Scientist: The target is a ribosomal subunit interface protein from Prevotellaceae, or possibly one domain of it: MEFKLKTNKFTATDKLVAYVEKKVAKLEKHDAVQRVELTLEVVKPETSKNKEARLNVVVAGRTIHAEKIADTFEEAVDLCVDVARRELAENKENHS

The starting antibody Fv is: VH: EVKLLESGGGLVQPGGSQKLSCAASGFTFSDYFMSWVRQAPGKGLEWIGEIDPVNLAANYTPSLKDKFIISRDNAKNTLYLQMSKVRSEDTALYYCARVNKLSLYYWGQGTTLTVSS VL: DIVMTQAAFSNPVTLGTSASISCRSSKSVSEALGKTLLYWYLQKPGQSPQLLIYQLSKRASGVPDRFSSSGSGTDFTLRISRVEAEDVGVYYCAQDDVDPVTFGGGTKLEIK

Folding the sequences together gives this model.
Amino acid sequence: MEFKLKTNKFTATDKLVAYVEKKVAKLEKHDAVQRVELTLEVVKPETSKNKEARLNVVVAGRTIHAEKIADTFEEAVDLCVDVARRELAENKENHS
Amino acid sequence: EVKLLESGGGLVQPGGSQKLSCAASGFTFSDYFMSWVRQAPGKGLEWIGEIDPVNLAANYTPSLKDKFIISRDNAKNTLYLQMSKVRSEDTALYYCARVNKLSLYYWGQGTTLTVSS
Amino acid sequence: DIVMTQAAFSNPVTLGTSASISCRSSKSVSEALGKTLLYWYLQKPGQSPQLLIYQLSKRASGVPDRFSSSGSGTDFTLRISRVEAEDVGVYYCAQDDVDPVTFGGGTKLEIK
């Protein structure tokens, strides 16, 4: 499966990339997942809670989207993955 | 140098409880997923589970879920495995491992739990 | 759970020759993050397991290039060229494509 990571306005450390890869690998264990795209961005510099994650999980016929802002990118990613995992667990019978 | 040292093994009665520890040094413990793996005498390896360093949620081999609790204390650089209702088949060498590159990359030396009877 | 199957013993090999160890999965091991999550571990006598190969074909740090791995789908092979006495031990394959992580039963490398 394809995974694309984009970082805006900062350089990701190796530890952040490793965390992201581990969390996304768990999403891709769902058979329905075709592609995962993740964008990380520092928003409104000089404020707290300014690490944004935007996650797209592409499945047949639609894309699951989550956006979260947190004090760390790891937390923001975790929150996005949690949303996507719940939506992947749903029966795909019509409500998106 | 990455070092992982398990402890807390020993002899336990059937039906009892035990808590194993894994002391970590040589790296920033709070950055990494950690895992527990066990090996019964003369047998192969069995993955018990792993724990997220950020949200502290654990994930387990399903058949072992009700027997084990994985926890960690990032301030003390220590990983834990709590066991309950132990049986003779839980006799094993218990390893902790640090996850790198989506793999069990660094292993401790293990601590032996022996369940009598 | 994906069951990983290995023969308990390899064919005995002469030092300096090549050995192959096979691993078969009960389901296809597919890609995650563009990576095949298949692994090889070595447990030398009296020691902890050590990672040899990760993500199908990548050697762990310090592992000599005489170790290589290949395969796809359900069939995977670890190859050891120029077998040395220090290579004695039990070789485990493992997968992390589908939860939980599962290991093969281990294959003991024997030297003639």

Where does it sit?

Colleague: Mainly along a lysine-rich helix, from Lys15 to Lys29. H: and L: mark the binder's heavy and light chains, each numbered sequentially; target residues have no prefix. H:Phe33 lies against Tyr19, Lys22 and Lys23, with H:Glu50, H:Asp52, L:Asp96 and L:Asp99 pairing with lysines nearby. All structures and outcomes here are computed, and no binding has been measured.

Scientist: In the first round, do H:aspartate 52 to asparagine and L:aspartate 96 to glutamate leave affinity intact?

Colleague: No, predicted affinity drops sharply, and no reliable pose emerges. H:Asp52 hydrogen-bonds to Tyr19 and pairs with Lys23, while L:Asp96 pairs with Lys22 and Lys29. Removing one charge or extending the other's reach could upset that network.

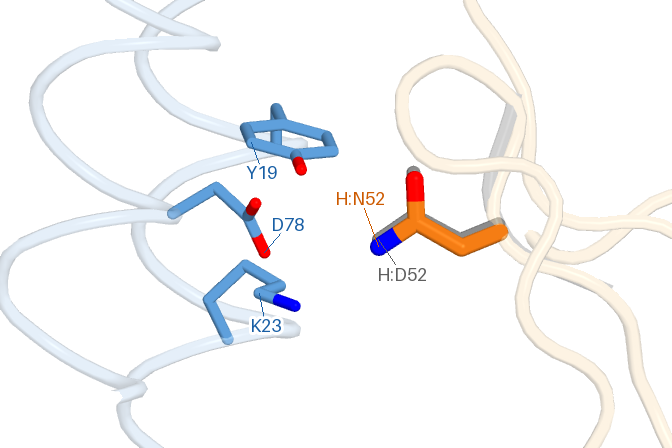
H:aspartate 52 to asparagine, overlaid on the earlier pose near Tyr19, Lys23 and Asp78, with the old side chain gray, the new orange and the target blue. Throughout, dashed lines are the polar contacts of just the one model drawn; the text goes by what most predictions agree on, which may be fewer bonds.

Scientist: Might H:phenylalanine 33 to tyrosine with L:leucine 33 to aspartate bind more poorly?

Colleague: Yes, far poorer binding is expected, with no dependable placement. The aromatic ring gains a hydroxyl, and a charge replaces the leucine nestled against Phe3, Glu21, Val24 and Ala25. Burying a carboxylate there is probably costly.

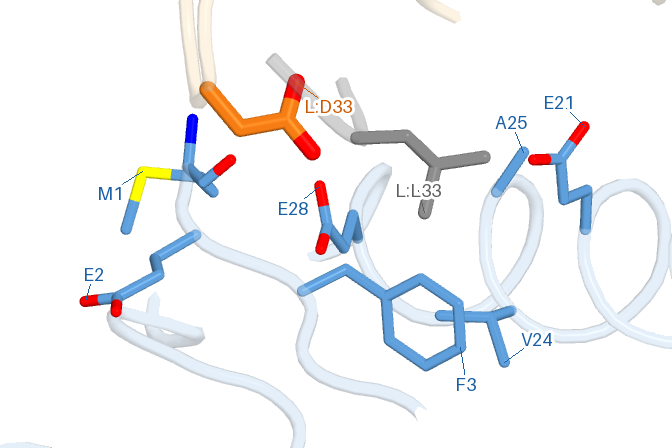
L:leucine 33 to aspartate, overlaid near Phe3, Glu21 and Val24.

Scientist: Do H:tyrosine 105 to aspartate and L:valine 98 to glycine weaken or strengthen the grip?

Colleague: They strengthen it in the prediction, so this becomes the working design. Neither original residue holds a steady contact. L:Gly98 now grazes Lys26 and Lys29, and L:Ala32 meets Ala25, though L:Asp99 leaves Lys29. These shifts don't clearly explain the gain.

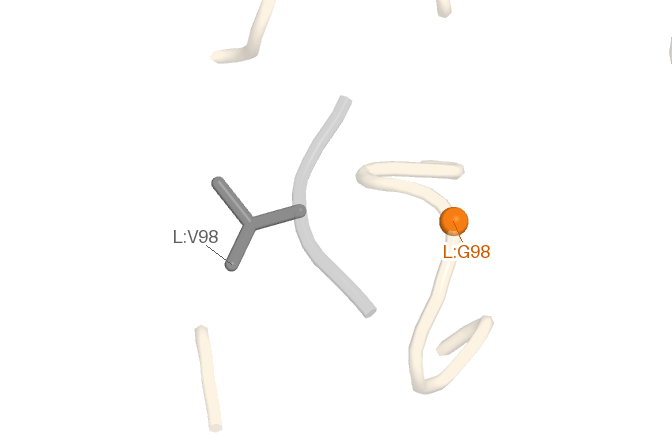
L:valine 98 to glycine, with the old binder overlaid on the new pose.

Scientist: Is binding impaired by H:tyrosine 32 to tryptophan, H:phenylalanine 33 to leucine and L:aspartate 99 to lysine?

Colleague: Yes, severely, by prediction, and the pose becomes uncertain. H:Tyr32 rests on Lys15, and H:Phe33 spans Tyr19, Lys22, Lys23 and Lys26. Leucine may cover that surface poorly, and an added lysine may repel the helix.

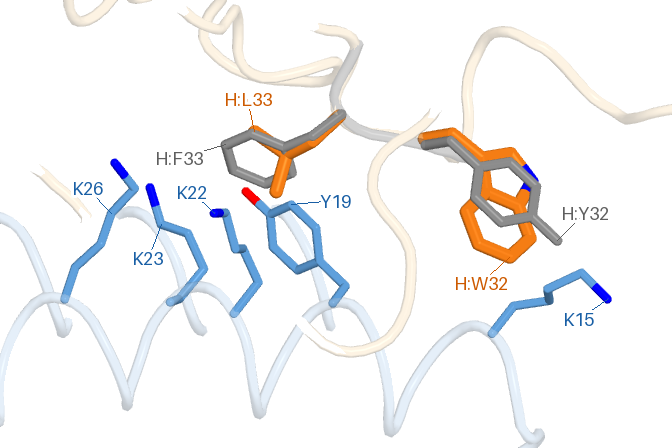
H:tyrosine 32 to tryptophan and H:phenylalanine 33 to leucine, overlaid near Lys15, Tyr19 and Lys22.

Scientist: Does affinity survive H:valine 54 to leucine with L:leucine 33 to aspartate?

Colleague: No, modelled affinity plunges, without a trustworthy pose. Leucine may crowd the valine's place against Tyr19, Glu74 and Glu75. This is also another failure involving L:Asp33, although never alone.

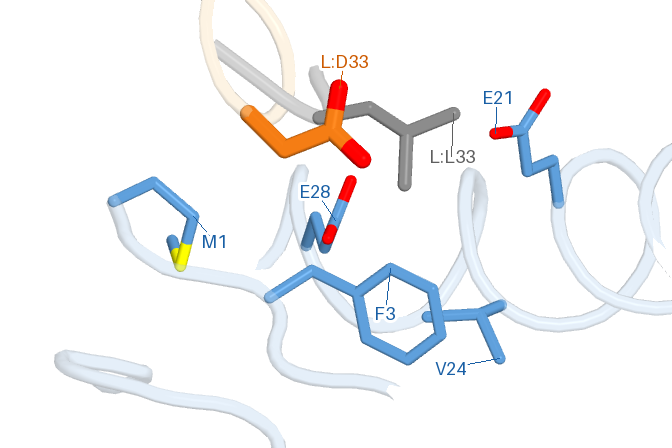
L:leucine 33 to aspartate beside Phe3, Glu21 and Val24.

Scientist: Would you expect poorer binding from H:aspartate 31 to asparagine and L:glycine 34 to alanine?

Colleague: Yes, much poorer binding is predicted. H:Asn31 still lies on Lys15, and L:Ala34 merely loses a faint touch with Met1. The contacts explain little; lost negative charge or reduced loop flexibility might matter.

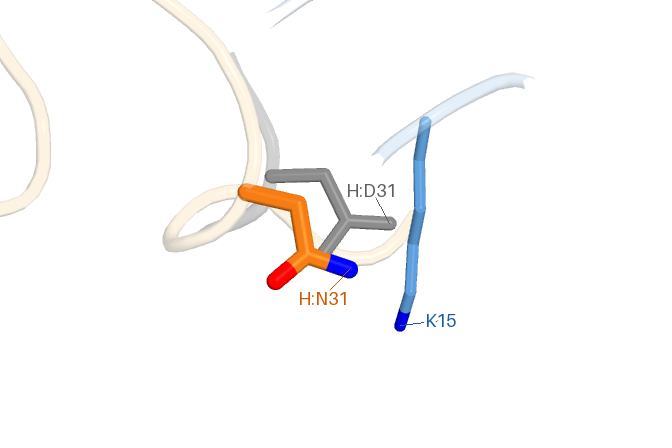
H:aspartate 31 to asparagine beside Lys15.

Scientist: Do L:leucine 33 to isoleucine and L:glycine 98 to arginine loosen or tighten the grip?

Colleague: Neither; the computed grip is essentially unchanged, so the working design stays. Isoleucine keeps leucine's contacts and adds Ala25. Arginine hydrogen-bonds to the Lys29 backbone and pairs with the target's Asp31. However, H:Asp52 stops packing against Tyr19 and L:Ala32 leaves Ala25, so gains and losses may cancel.

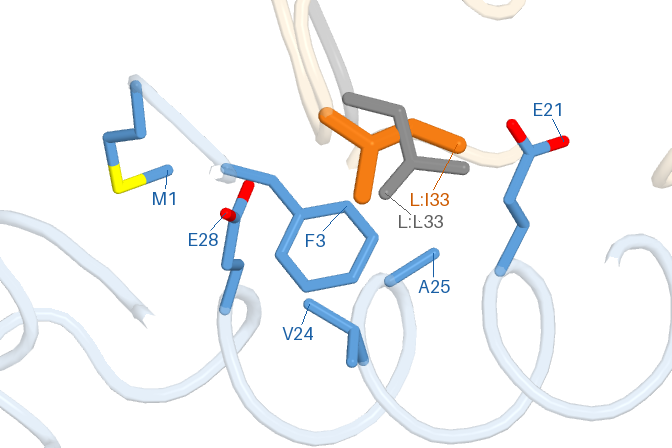
L:leucine 33 to isoleucine beside Phe3, Val24 and Ala25.

Scientist: Is binding impaired by H:phenylalanine 33 to glutamine, H:aspartate 52 to arginine and H:leucine 102 to glutamate?

Colleague: Yes, heavily, in the model, which finds no convincing pose. Polar groups replace both the central ring and the leucine on Lys22 and Ala25, while Lys23's partner turns positive. Any of these could be responsible.

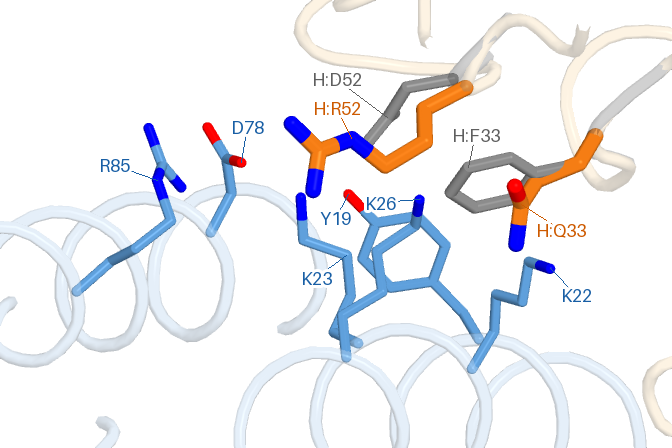
H:aspartate 52 to arginine and H:phenylalanine 33 to glutamine, overlaid near Tyr19, Lys22 and Lys23.

Scientist: Do H:phenylalanine 33 to leucine, H:asparagine 59 to glycine and L:leucine 33 to phenylalanine leave affinity intact?

Colleague: No, predicted affinity falls steeply and the placement is unresolved. H:Asn59 only brushes Lys26, so I suspect the lost heavy-chain ring or excess bulk against Phe3 and Val24.

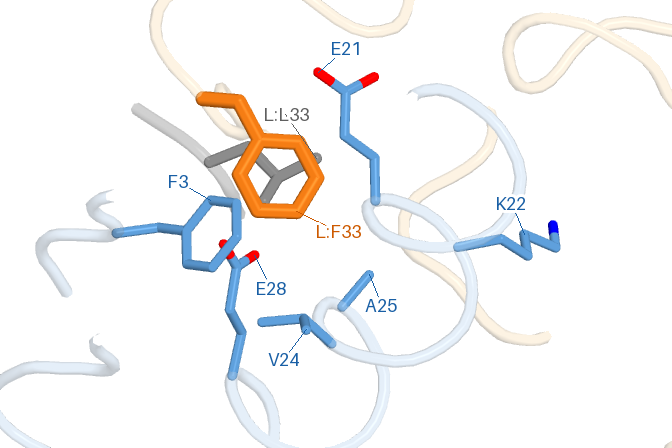
L:leucine 33 to phenylalanine beside Phe3, Val24 and Ala25.

Scientist: Might H:asparagine 55 to glutamine with H:leucine 102 to phenylalanine bind more poorly?

Colleague: Yes, far poorer binding is expected. Glutamine trades the hydrogen bond to Asp78 for one to Lys23, and phenylalanine additionally reaches Glu21. But H:Phe33 loses Lys23 and L:Ala32 loses Ala25. Despite new contacts, including L:Lys35 pairing with Glu21, the larger side chains may disturb the fit.

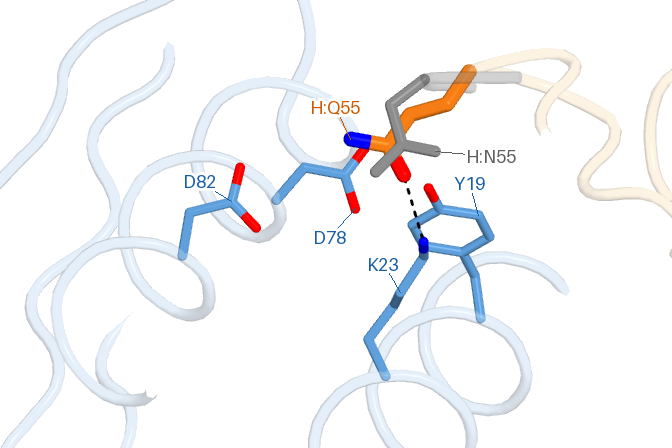
H:asparagine 55 to glutamine beside Lys23 and Asp78.

Scientist: Do H:phenylalanine 33 to threonine and L:leucine 33 to methionine weaken or strengthen the grip?

Colleague: They weaken it greatly in the prediction, leaving no credible pose. Threonine seems too small to cover Tyr19 and the lysine stems. Methionine stays hydrophobic, but its own effect can't be separated here.

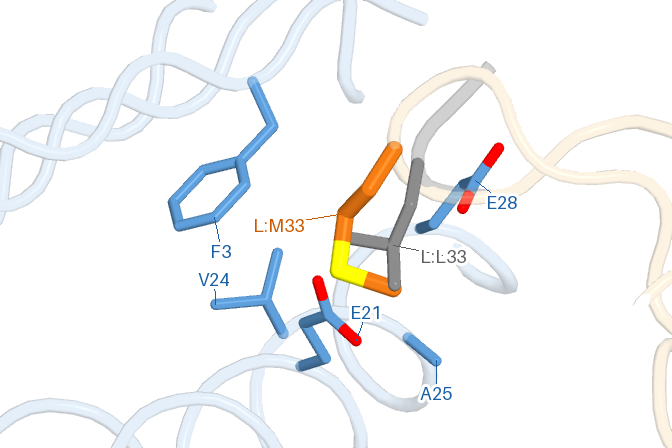
L:leucine 33 to methionine beside Phe3, Val24 and Ala25.

Scientist: Is binding impaired by H:phenylalanine 33 to tyrosine with L:glycine 98 to leucine?

Colleague: Yes, predicted binding suffers badly. Tyrosine keeps Tyr19, Lys22 and Lys26 but loses Lys23, and leucine only skims Lys29. Even a hydroxyl may be unwelcome on that ring, though the leucine could share the blame.

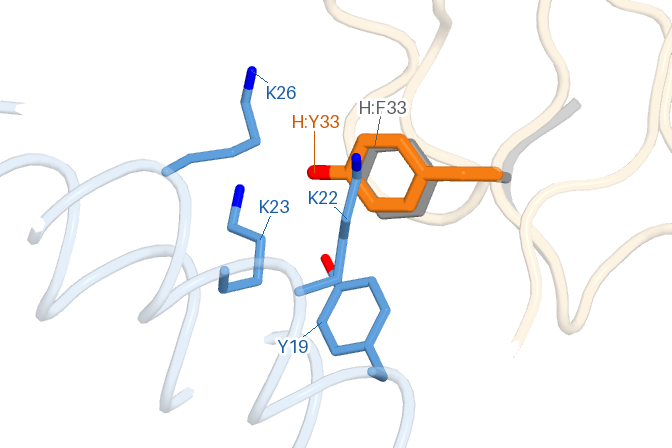
H:phenylalanine 33 to tyrosine beside Tyr19, Lys22, Lys23 and Lys26.

Scientist: Does affinity survive L:serine 30 to leucine, L:glutamate 31 to glutamine and L:proline 100 to valine?

Colleague: It actually increases in the model, and all three enter the working design. Unlike serine, L:Leu30 lies against Lys29, probably along its hydrocarbon stem. Glutamine may ease repulsion from Glu28. L:Val100 makes no steady contact, but its neighbours engage Lys26: L:Gly98 by a backbone hydrogen bond, L:Asp99 by a salt bridge.

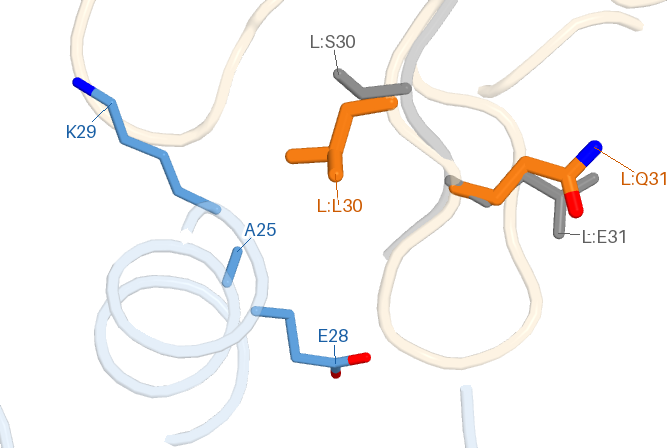
L:serine 30 to leucine and L:glutamate 31 to glutamine near Glu28 and Lys29.

Scientist: Would you expect poorer binding from H:asparagine 100 to aspartate and L:leucine 33 to methionine?

Colleague: No, binding is predicted to improve, and both are carried forward. Flexible methionine keeps leucine's contacts and adds Ala25. H:Asp100 only grazes Ala18, as before, but its charge may suit the basic helix. The result also points to threonine as the likelier problem in the earlier methionine variant.

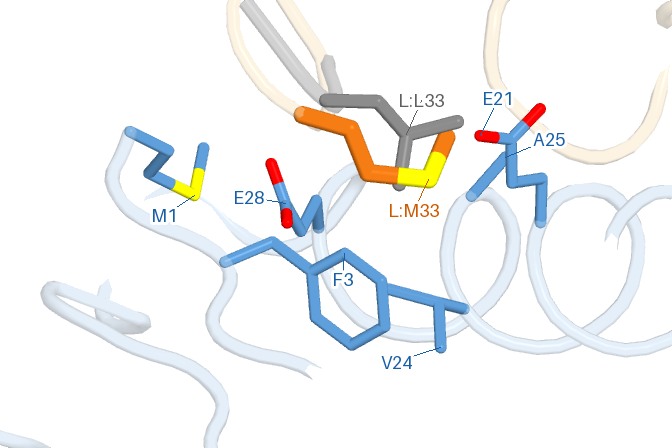
L:leucine 33 to methionine against Phe3, Glu21, Val24 and Ala25.

Scientist: Do H:valine 54 to threonine and L:glycine 98 to tyrosine loosen or tighten the grip?

Colleague: The computed grip loosens greatly, with no settled pose. Threonine puts a hydroxyl into valine's contact with Tyr19, and tyrosine may disrupt glycine's backbone bond to Lys26.

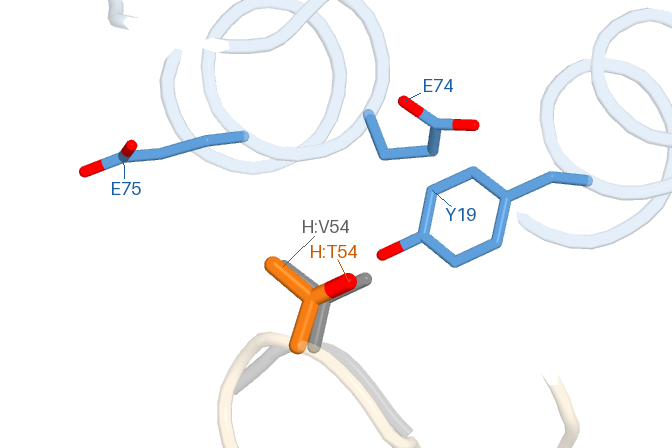
H:valine 54 to threonine beside Tyr19, Glu74 and Glu75.

Scientist: Is binding impaired by H:aspartate 52 to lysine, L:aspartate 97 to glutamine and L:aspartate 99 to tryptophan?

Colleague: Yes, drastically, by prediction, and no pose is reliable. Three acids disappear, including the partners of Lys23, Lys26 and Lys29, and the new lysine probably repels Lys23.

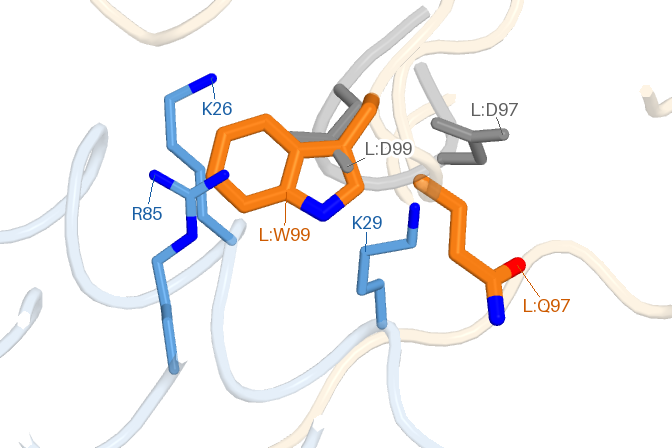
L:aspartate 99 to tryptophan and L:aspartate 97 to glutamine, overlaid near Lys26 and Lys29.

Scientist: Do H:aspartate 52 to leucine and L:glycine 34 to tryptophan leave affinity intact?

Colleague: No, modelled affinity drops sharply, again without a dependable placement. Leucine can neither hydrogen-bond to Tyr19 nor pair with Lys23, and tryptophan may strain the loop near Met1.

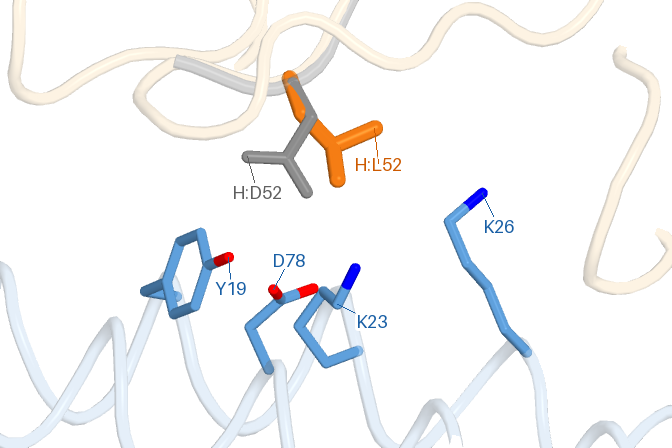
H:aspartate 52 to leucine, overlaid near Tyr19, Lys23 and Asp78.

Scientist: Which design is best overall?

Colleague: The one carrying H:Asp100, H:Asp105, L:Leu30, L:Gln31, L:Met33, L:Gly98 and L:Val100. It is predicted to bind far better than the start, with a confidently modelled interface: VH: EVKLLESGGGLVQPGGSQKLSCAASGFTFSDYFMSWVRQAPGKGLEWIGEIDPVNLAANYTPSLKDKFIISRDNAKNTLYLQMSKVRSEDTALYYCARVDKLSLDYWGQGTTLTVSS VL: DIVMTQAAFSNPVTLGTSASISCRSSKSVLQAMGKTLLYWYLQKPGQSPQLLIYQLSKRASGVPDRFSSSGSGTDFTLRISRVEAEDVGVYYCAQDDGDVVTFGGGTKLEIK

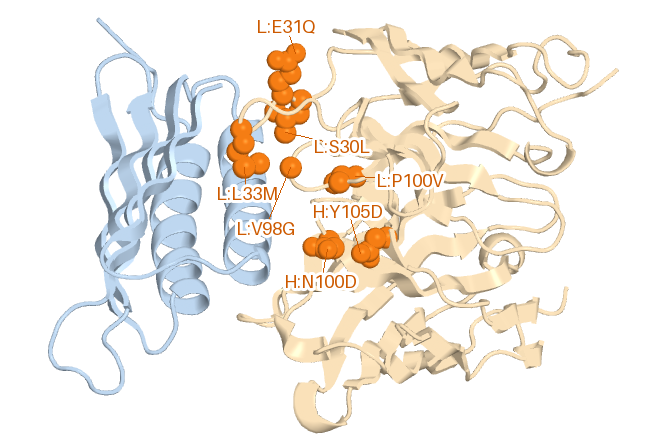
The final complex, with the target pale blue, the binder pale orange and the changed side chains as orange spheres.

Scientist: What does this target want from a binder?

Colleague: The predictions favor hydrophobic anchors surrounded by acids. Keep H:Phe33 across Tyr19 and the lysine stems, with H:Val54 and H:Leu102 flanking it. Keep H:Asp52 for Tyr19 and Lys23, and H:Asn55 for Asp78. H:Asp31, H:Glu50, L:Asp96 and L:Asp99 supply the other lysine partners.

Against Phe3, Val24 and Ala25, L:33 suits a non-aromatic hydrophobe: methionine, leucine or isoleucine. The best design also has L:Leu30 on Lys29 and glycine at L:98 beside Lys26.

Avoid removing or reversing the paired acids, burying charge at L:33, or replacing H:Phe33 or L:Gly34. Since every substitution comes with others, these preferences are inferred from combinations.